User: How can a small helical binder grip a site that mixes greasy side chains, charges and exposed backbone?

Advisor: It has to cover the nonpolar patches without leaving buried polar groups unpaired. Here the target is 4-hydroxy-4-methyl-2-oxoglutarate aldolase, and the binder is a 70-residue minibinder. All structures and binding outcomes discussed here are model predictions, not measurements.

User: These are the sequences.

Target: MTEHTQPQPTADLYDERGDALDSVSLQFQDLGGATRFAGPIRTIRCHRDNALVKQLLNTPGEGAVLVVDGARSLESALMGDMIAESAVANGWAGVIINGAIRDRAAIAELRLGVKALGSNPRKSAKDGAGEIDVPVSFGGVTFEPGGRLWADEDGILVEPASTASAHSSTARADGVTAPGAPTRG

Starting binder: QDYDFNDDYTDDELEAAITMLFQAMLRLLDARYASGPGSAGGIEAYQEYQKIQAQFRAAMKLLSARNDDD

Predicted starting complex, target first:
């Protein structure tokens, strides 16, 4: 069996690239079977509706990490075991959810990076509301399609699209910026 | 082509429509970026994306209501 090289530890990456990377300050639980993962960024913004998450993770991921801004809601899960299995089957490296998942025991057995704030057994609606591949902001960082991230047990480092390689940084540019990331409440 | 989804559609027909509509949404996002989001072509692509997403949402809502009843 050919052993795959894991991404660099985030602490070592930070020592090498210093202030060129943004470090996410929001604390996540590591809930997947892979705790170290990295890749190009894809995004979804949604609130208690996971139709877009389900559909996007059922398309080829090509090693990307999906960053889901669920508005910090722990009221319903945005991903369960079937969606996570689809992400593995489609070659996604990981999913970072500013929100909740469910089926933690099953998801922990998958070769998929998963960070989320927590879990709730209640499922989300599937009405299809939300936006795909728009900038999303949480934890003091903006995640842009065309950027790249590295994640492990220590946290998440983000390379902005403006500093990524020319090939990576020119793929997507959405002129619409999400409102600033104020805390709810 | 505008869909008017209703109870006469089977689950399989709704799932096929959802897949097709989602693929169209992704193609329209790609077209928006290729044209430049602020260009006339980019604005037109996004307007069409929003129309297709409304149809996608109508199909998703109908299928979700049936599965919740099962």
């Amino acid at each position: 069996m050919t052993e795959h090289t894991q991404p660099q530890p985030t602490a070592d990456l930070y020592d090498e690239r210093g202030d060129a990377l943004d470090s996410v300050s929001l604390q996540f639980q590591d809930l997947g079977g892979a705790t170290r993962f990295a890749g190009p960024i894809r995004t979804i913004r949604c609130h208690r509706d996971n139709a877009l998450v389900k559909q996007l993770l059922n398309t080829p991921g090509e090693g990307a990490v999906l960053v889901v801004d669920g508005a910090r809601s722990l009221e319903s899960a945005l991903m369960g075991d079937m969606i996570a299995e689809s992400a593995v089957a489609n070659g996604w490296a990981g999913v970072i959810i500013n929100g909740a998942i469910r089926d933690r025991a099953a998801i922990a057995e998958l070769r998929l990076g998963v960070k989320a704030l927590g879990s709730n057994p209640r499922k989300s609606a599937k009405d299809g509301a939300g936006e795909i591949d728009v900038p999303v902001s949480f934890g003091g960082v903006t995640f842009e399609p065309g950027g790249r991230l590295w994640a492990d047990e220590d946290g998440i480092l983000v390379e902005p699209a403006s500093t990524a390689s020319a090939h990576s940084s020119t793929a997507r540019a959405d002129g619409v910026t999400a409102p600033g990331a104020p805390t709810r409440g | 082509q505008d869909y008017d989804f209703n109870d006469d559609y089977t689950d399989d027909e709704l799932e096929a429509a959802i897949t097709m509509l989602f693929q169209a949404m992704l193609r329209l996002l790609d077209a928006r970026y290729a044209s430049g989001p602020g260009s006339a072509g980019g604005i037109e692509a996004y307007q069409e994306y929003q129309k297709i997403q409304a149809q996608f949402r109508a199909a998703m809502k109908l299928l979700s209501a049936r599965n919740d009843d099962d």

Where does the binder sit?

Advisor: In its first helix, Phe22, Leu26 and Leu29 cover a patch around target Leu56 and Ile132. In its second, Phe56 rests against target Leu52 and Gln55, while Gln53 and Arg57 hydrogen-bond to the backbone of target loop 127–130. Each variant makes substitutions in the incumbent, the best binder so far, and is compared with it.

User: What do L26I, K61R and D69Y do together?

Advisor: Predicted affinity decreases. Ile26 only grazes target Leu56, where leucine sits firmly, perhaps because isoleucine branches closer to the backbone. Arg61 leans on target Asp127, position 69 remains unengaged, and the binder shifts. The start remains the incumbent.

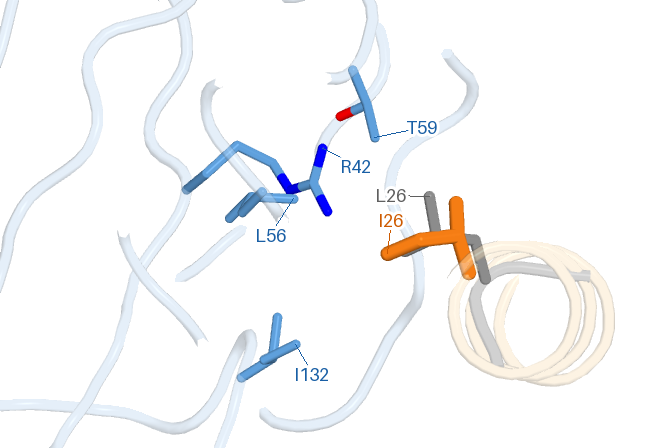
L26I beside target Arg42, Leu56, Thr59 and Ile132, with the old side chain gray, the new one orange and target residues blue. The close-ups each come from a single predicted structure, whose polar contacts are dashed; some don't hold up in repeat predictions, and the text doesn't count them.

User: And Y33F with G41K?

Advisor: The predicted effect is strongly negative. The binder docks differently, with position 33 leaving target Ala173 and Asp174 for a surface around Glu144 and Pro160. Lys41 finds no lasting partner, and either substitution could be responsible.

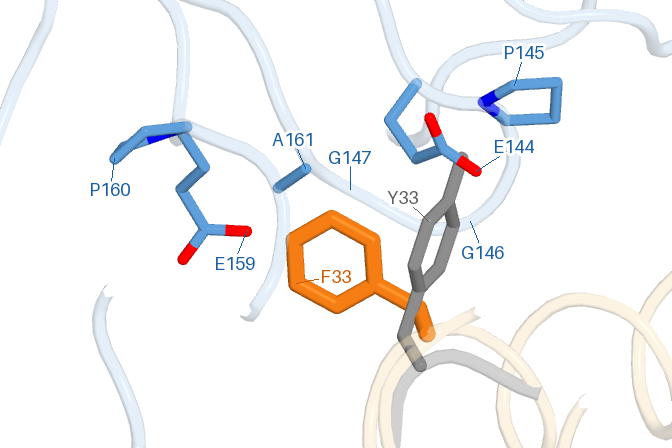
Y33F near target Glu144, Glu159 and Pro160, with the old binder overlaid on the new pose.

User: What about P37Y and Q50L?

Advisor: This variant underperforms badly in silico, with no reliable placement on the target. In the incumbent, loop residue Pro37 just brushes target Asp174 and Gln50 is unengaged, so contacts explain little. Losing proline's rigidity might unsettle the turn between the helices.

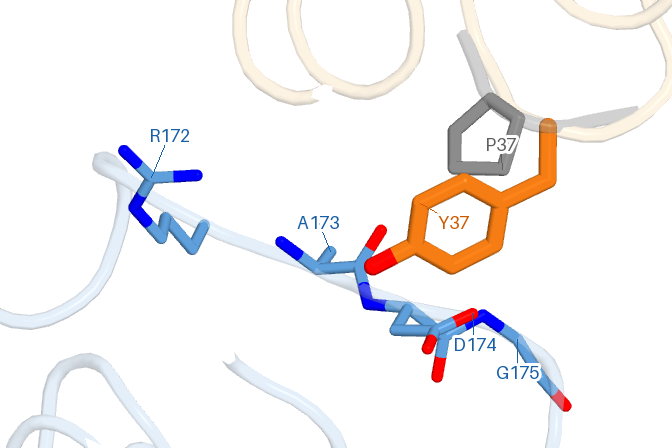
P37Y near target Arg172, Ala173 and Asp174, overlaid on the earlier pose.

User: How do M20E and M60S fare?

Advisor: Predicted affinity increases, making this the incumbent. Position 20 stays clear of the target. Met60 presses against target Ala51, Lys126 and Asp127, whereas serine only skims them. Binder Phe22 gains target Leu52, and binder Asp69 forms a salt bridge with target Lys123. A smaller residue may let the helices settle, though neither substitution is tested alone.

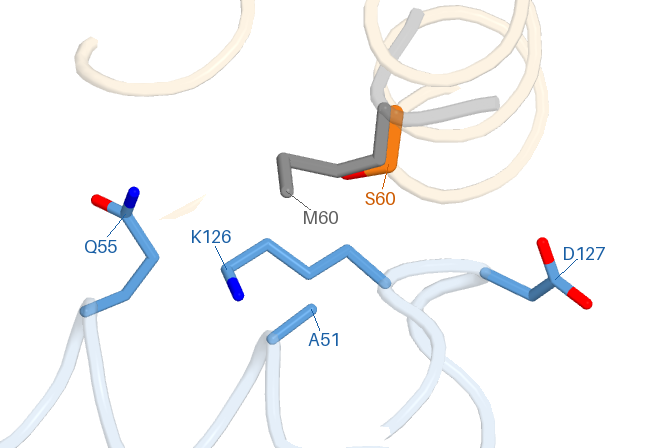
M60S beside target Ala51, Gln55, Lys126 and Asp127.

User: Suppose P37Y comes with S60D.

Advisor: The binder is predicted to bind much more weakly. Tyr37 and Asp60 make only glancing contacts, the newly gained contacts disappear, and binder Lys61 leaves target Asp127. A carboxylate at 60 may be repelled by that aspartate, but P37Y is also a suspect.

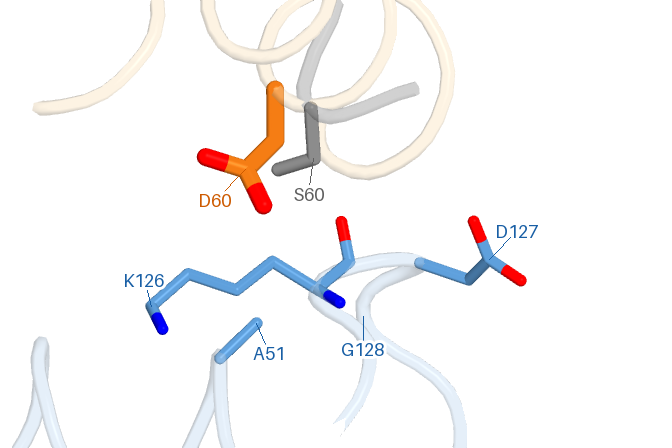
S60D beside target Ala51, Lys126, Asp127 and Gly128.

User: What happens with L26F and F56N?

Advisor: Predicted affinity drops sharply, and no dependable pose emerges. The incumbent's Phe56 covers target Ala51, Leu52, Gln55 and Gly128, a surface that small, polar asparagine probably cannot fill. Phe26 might also crowd target Leu56.

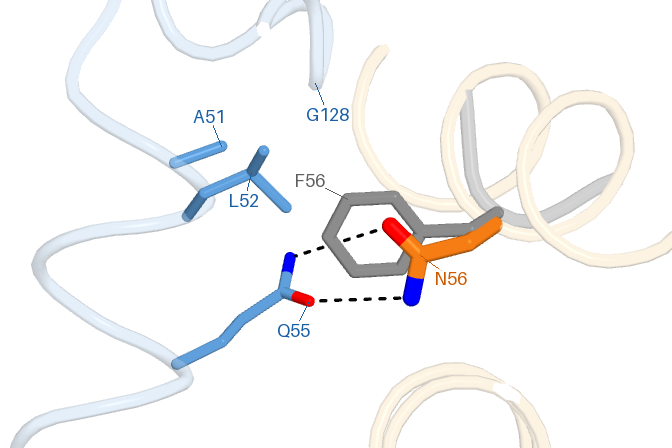
F56N beside target Ala51, Leu52, Gln55 and Gly128.

User: And L29I with F56Y?

Advisor: The predicted effect is negative. Ile29 still meets target Ile132, and Tyr56 keeps most of phenylalanine's contacts but loses target Ala51. Binder Ile18 also leaves target Gln55, and the bridge to target Lys123 breaks. The added hydroxyl may fit poorly here.

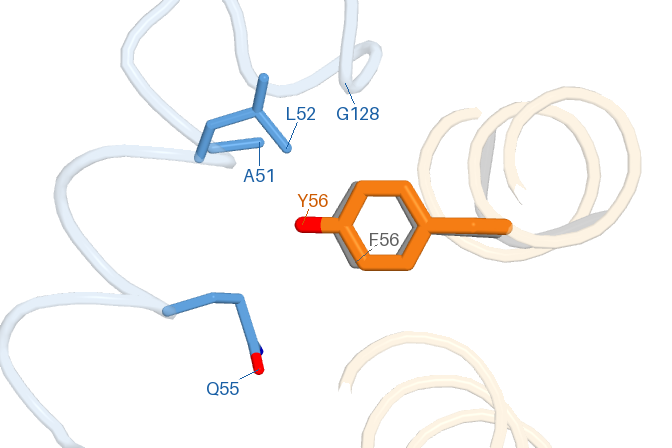
F56Y beside target Ala51, Leu52, Gln55 and Gly128.

User: What about T19Q and F22Y?

Advisor: They underperform by a wide margin in silico. Phe22 nestles among target Leu52, Gln55, Leu56, Thr59 and Ile132. In a different pose, Tyr22 hydrogen-bonds to target Arg42, Thr59 and the Pro60 backbone, while position 19 loses its light touch on target Gln55. The new bonds seem a poor trade for nonpolar burial.

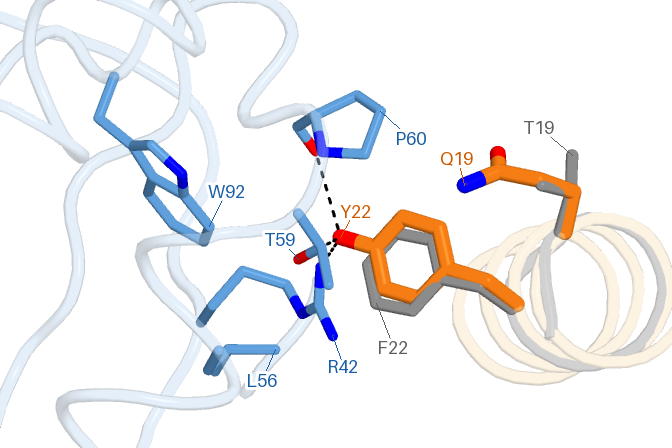
F22Y and T19Q near target Arg42, Thr59 and Pro60, with the old binder overlaid on the new pose.

User: How about F22I and F56I?

Advisor: This pair is predicted to bind more weakly. Ile22 retains only target Leu56, and Ile56 scarcely reaches target Leu52 and Ile132. The binder slides, picking up other contacts but losing Gln53's hydrogen bonds to the target loop. Hydrophobicity apparently cannot replace the rings' shape and reach.

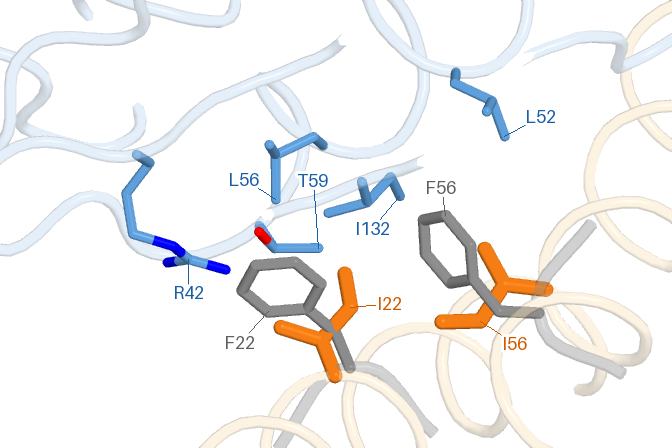
F22I and F56I near target Leu52, Leu56 and Ile132, with the old binder overlaid on the new pose.

User: What if L26I, Y33F and G41K are combined?

Advisor: The predicted effect is heavily negative. The binder shifts, and position 26 trades target Leu56 for Pro40 and Gly146. Phe33 lacks the hydrogen bond that the incumbent's tyrosine makes to the target Asp133 backbone. Lys41 is again unengaged, and the blame cannot be divided.

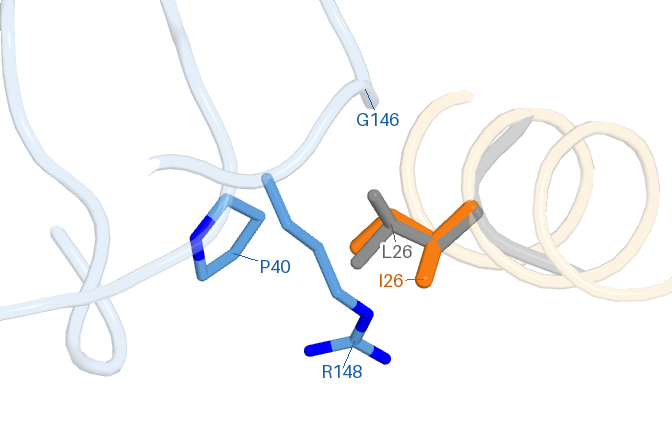
L26I near target Pro40, Gly146 and Arg148, with the old binder overlaid on the new pose.

User: And F22W with K61E?

Advisor: Predicted affinity falls steeply, with no trustworthy pose. Tryptophan may be too large for Phe22's niche, and Glu61 would put a negative charge where lysine lies against target Asp127.

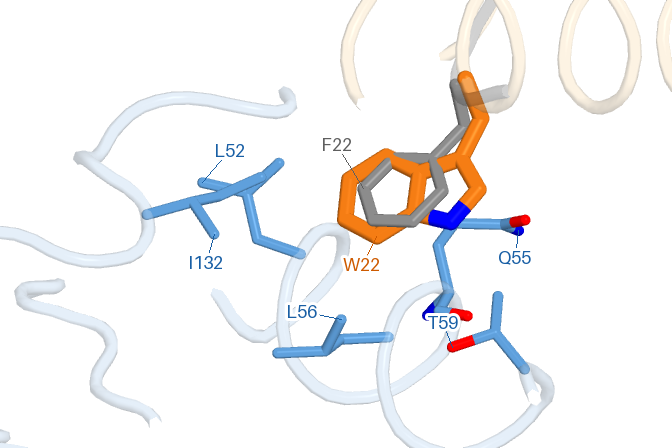
F22W among target Leu52, Gln55, Leu56, Thr59 and Ile132, overlaid on the earlier pose.

User: What do D7E and Q50K do?

Advisor: Predicted affinity is essentially unchanged, and the incumbent stays. Neither position, one in a loop and one in the second helix, holds on to the target before or after.

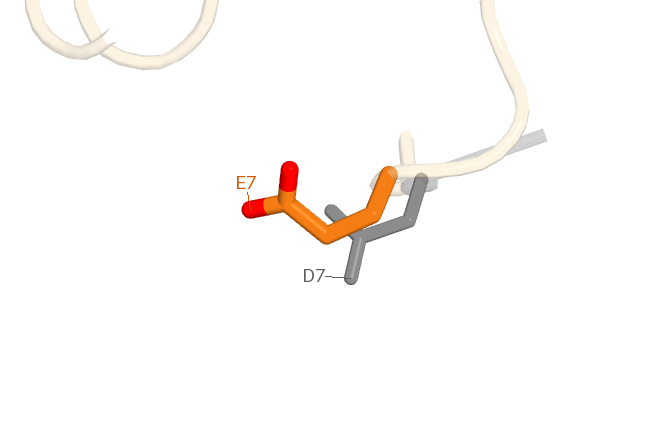
D7E, with no target residue near enough to be drawn.

User: What about Y33W and K61N?

Advisor: The variant greatly underperforms in silico and cannot be placed with confidence. Tryptophan removes the hydroxyl and adds bulk near target Asp133, while asparagine lacks lysine's reach and charge beside target Asp127. Either could matter.

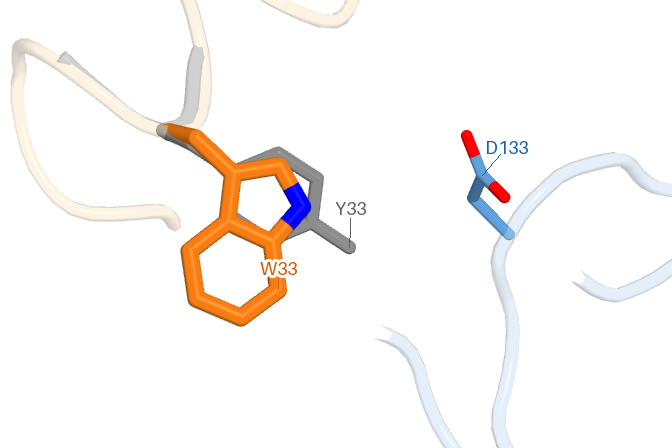
Y33W beside target Asp133, overlaid on the earlier pose.

User: How do F22Y and S60R turn out?

Advisor: They are predicted to bind far more weakly, again without a credible pose. Tyrosine brings a hydroxyl to a largely nonpolar niche, and arginine may be too bulky beside target Ala51 and Lys126.

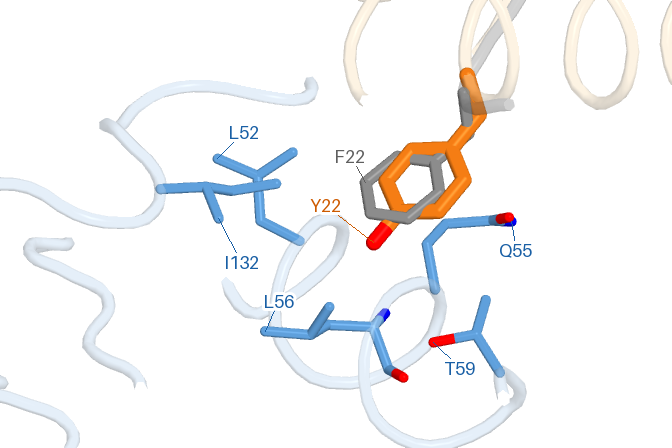
F22Y among target Leu52, Gln55, Leu56, Thr59 and Ile132.

User: And F56Q with D69M?

Advisor: Predicted affinity decreases greatly. Gln56 hydrogen-bonds to target Gln55 but gives up the ring's broad packing, and neutral Met69 loses the salt bridge to target Lys123. The binder shifts, and its Arg57 releases the target Asp127 backbone.

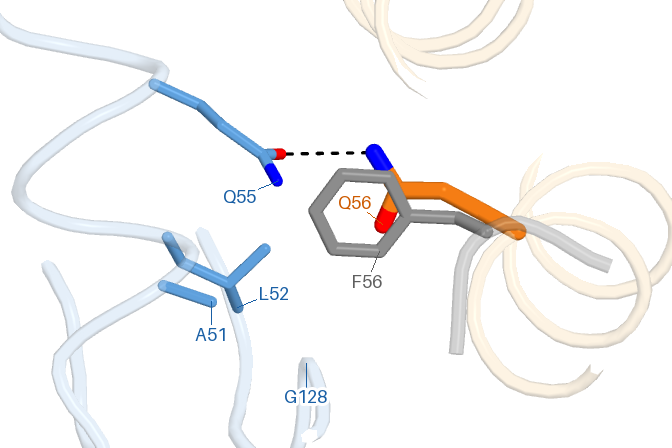
F56Q beside target Ala51, Leu52, Gln55 and Gly128.

User: What comes of L29Q and D69Y?

Advisor: The pair outperforms in silico and becomes the incumbent. Leu29 simply rests on target Ile132, whereas Gln29 hydrogen-bonds to its backbone and to target Glu131, so an amide seems to suit this exposed edge. Tyr69 exchanges target Lys123 for packing on Met82 and a backbone hydrogen bond to Lys126. Binder Arg32 also pairs with target Glu131. Tyr69 is unengaged in the earlier variant carrying it, so its contribution may depend on context.

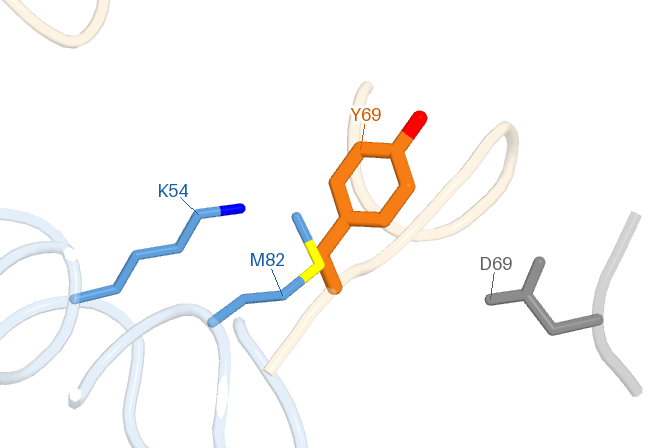
D69Y beside target Lys54 and Met82, with the old binder overlaid on the new pose.

User: What about Q1L, I18M and Y33F?

Advisor: The predicted effect is positive, and all three carry forward. Leu1 is unengaged, Met18 loosens the contact with target Gln55, and Phe33 lies on target Val134 and Pro135 just as the incumbent's tyrosine does. Binder Tyr49 gains a hydrogen bond to the target Ile132 backbone, and binder Ser64 meets target Lys126. The cause is unclear, but Y33F is tolerated here. Both earlier variants containing it also carry G41K.

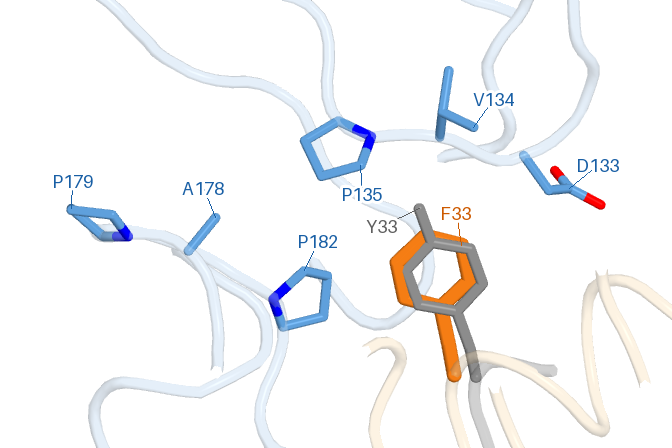
Y33F near target Asp133, Val134 and Pro135.

User: And R57L with D70E?

Advisor: Predicted affinity declines sharply. Leu57 keeps only target Gly128 and cannot replace arginine's hydrogen bond to the Asp127 backbone. Asp70 forms salt bridges with target Arg102 and Lys126 and hydrogen-bonds to Asn50 and the Met82 and Ile83 backbone. Glu70 loses all of this as the binder shifts, suggesting that length matters as well as charge, although R57L confounds the comparison.

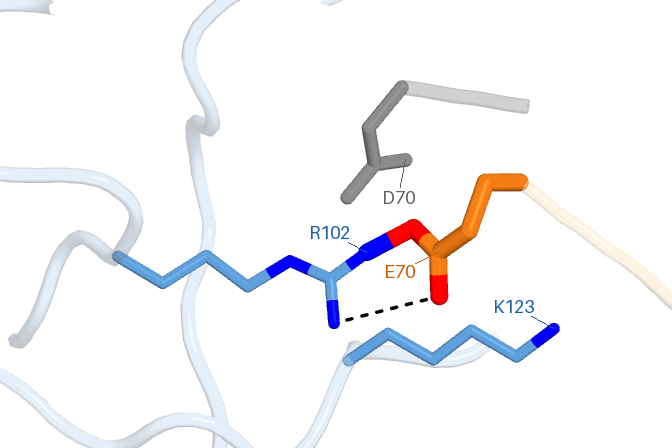
D70E near target Arg102 and Lys123, with the old binder overlaid on the new pose.

User: Which design comes out best overall?

Advisor: The one carrying Q1L, I18M, M20E, L29Q, Y33F, M60S and D69Y. It is predicted to bind far more tightly than the start, with a confidently modelled interface.

Its sequence: LDYDFNDDYTDDELEAAMTELFQAMLRLQDARFASGPGSAGGIEAYQEYQKIQAQFRAASKLLSARNDYD

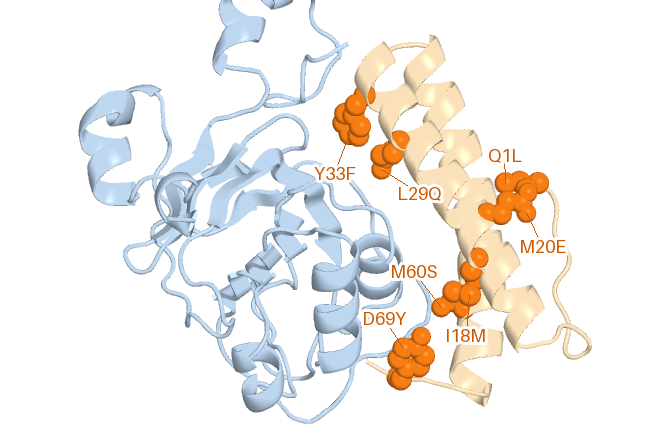
The final complex, with the target pale blue, the binder pale orange and side chains that differ from the start as orange spheres.

User: So what does this target want from a binder?

Advisor: The predictions favor phenylalanine at binder positions 22 and 56, covering the patch around target Leu52, Gln55 and Leu56, with Leu26 against target Ile132 and Phe33 on target Val134 and Pro135. Around that core, they favor hydrogen bonds to exposed target backbone from binder Gln29, Tyr49, Gln53, Arg57 and a small Ser60, with Lys61 beside target Asp127. In the binder's tail, Asp68 and Asp70 complement target Lys123, Lys126 and Arg102, while Tyr69 lies on target Met82.

They disfavor polar, smaller or larger replacements for the two core phenylalanines, charged residues at 60, and the variants carrying P37Y, G41K, or R57L with D70E. Because substitutions always come in groups, each single-position preference remains an inference.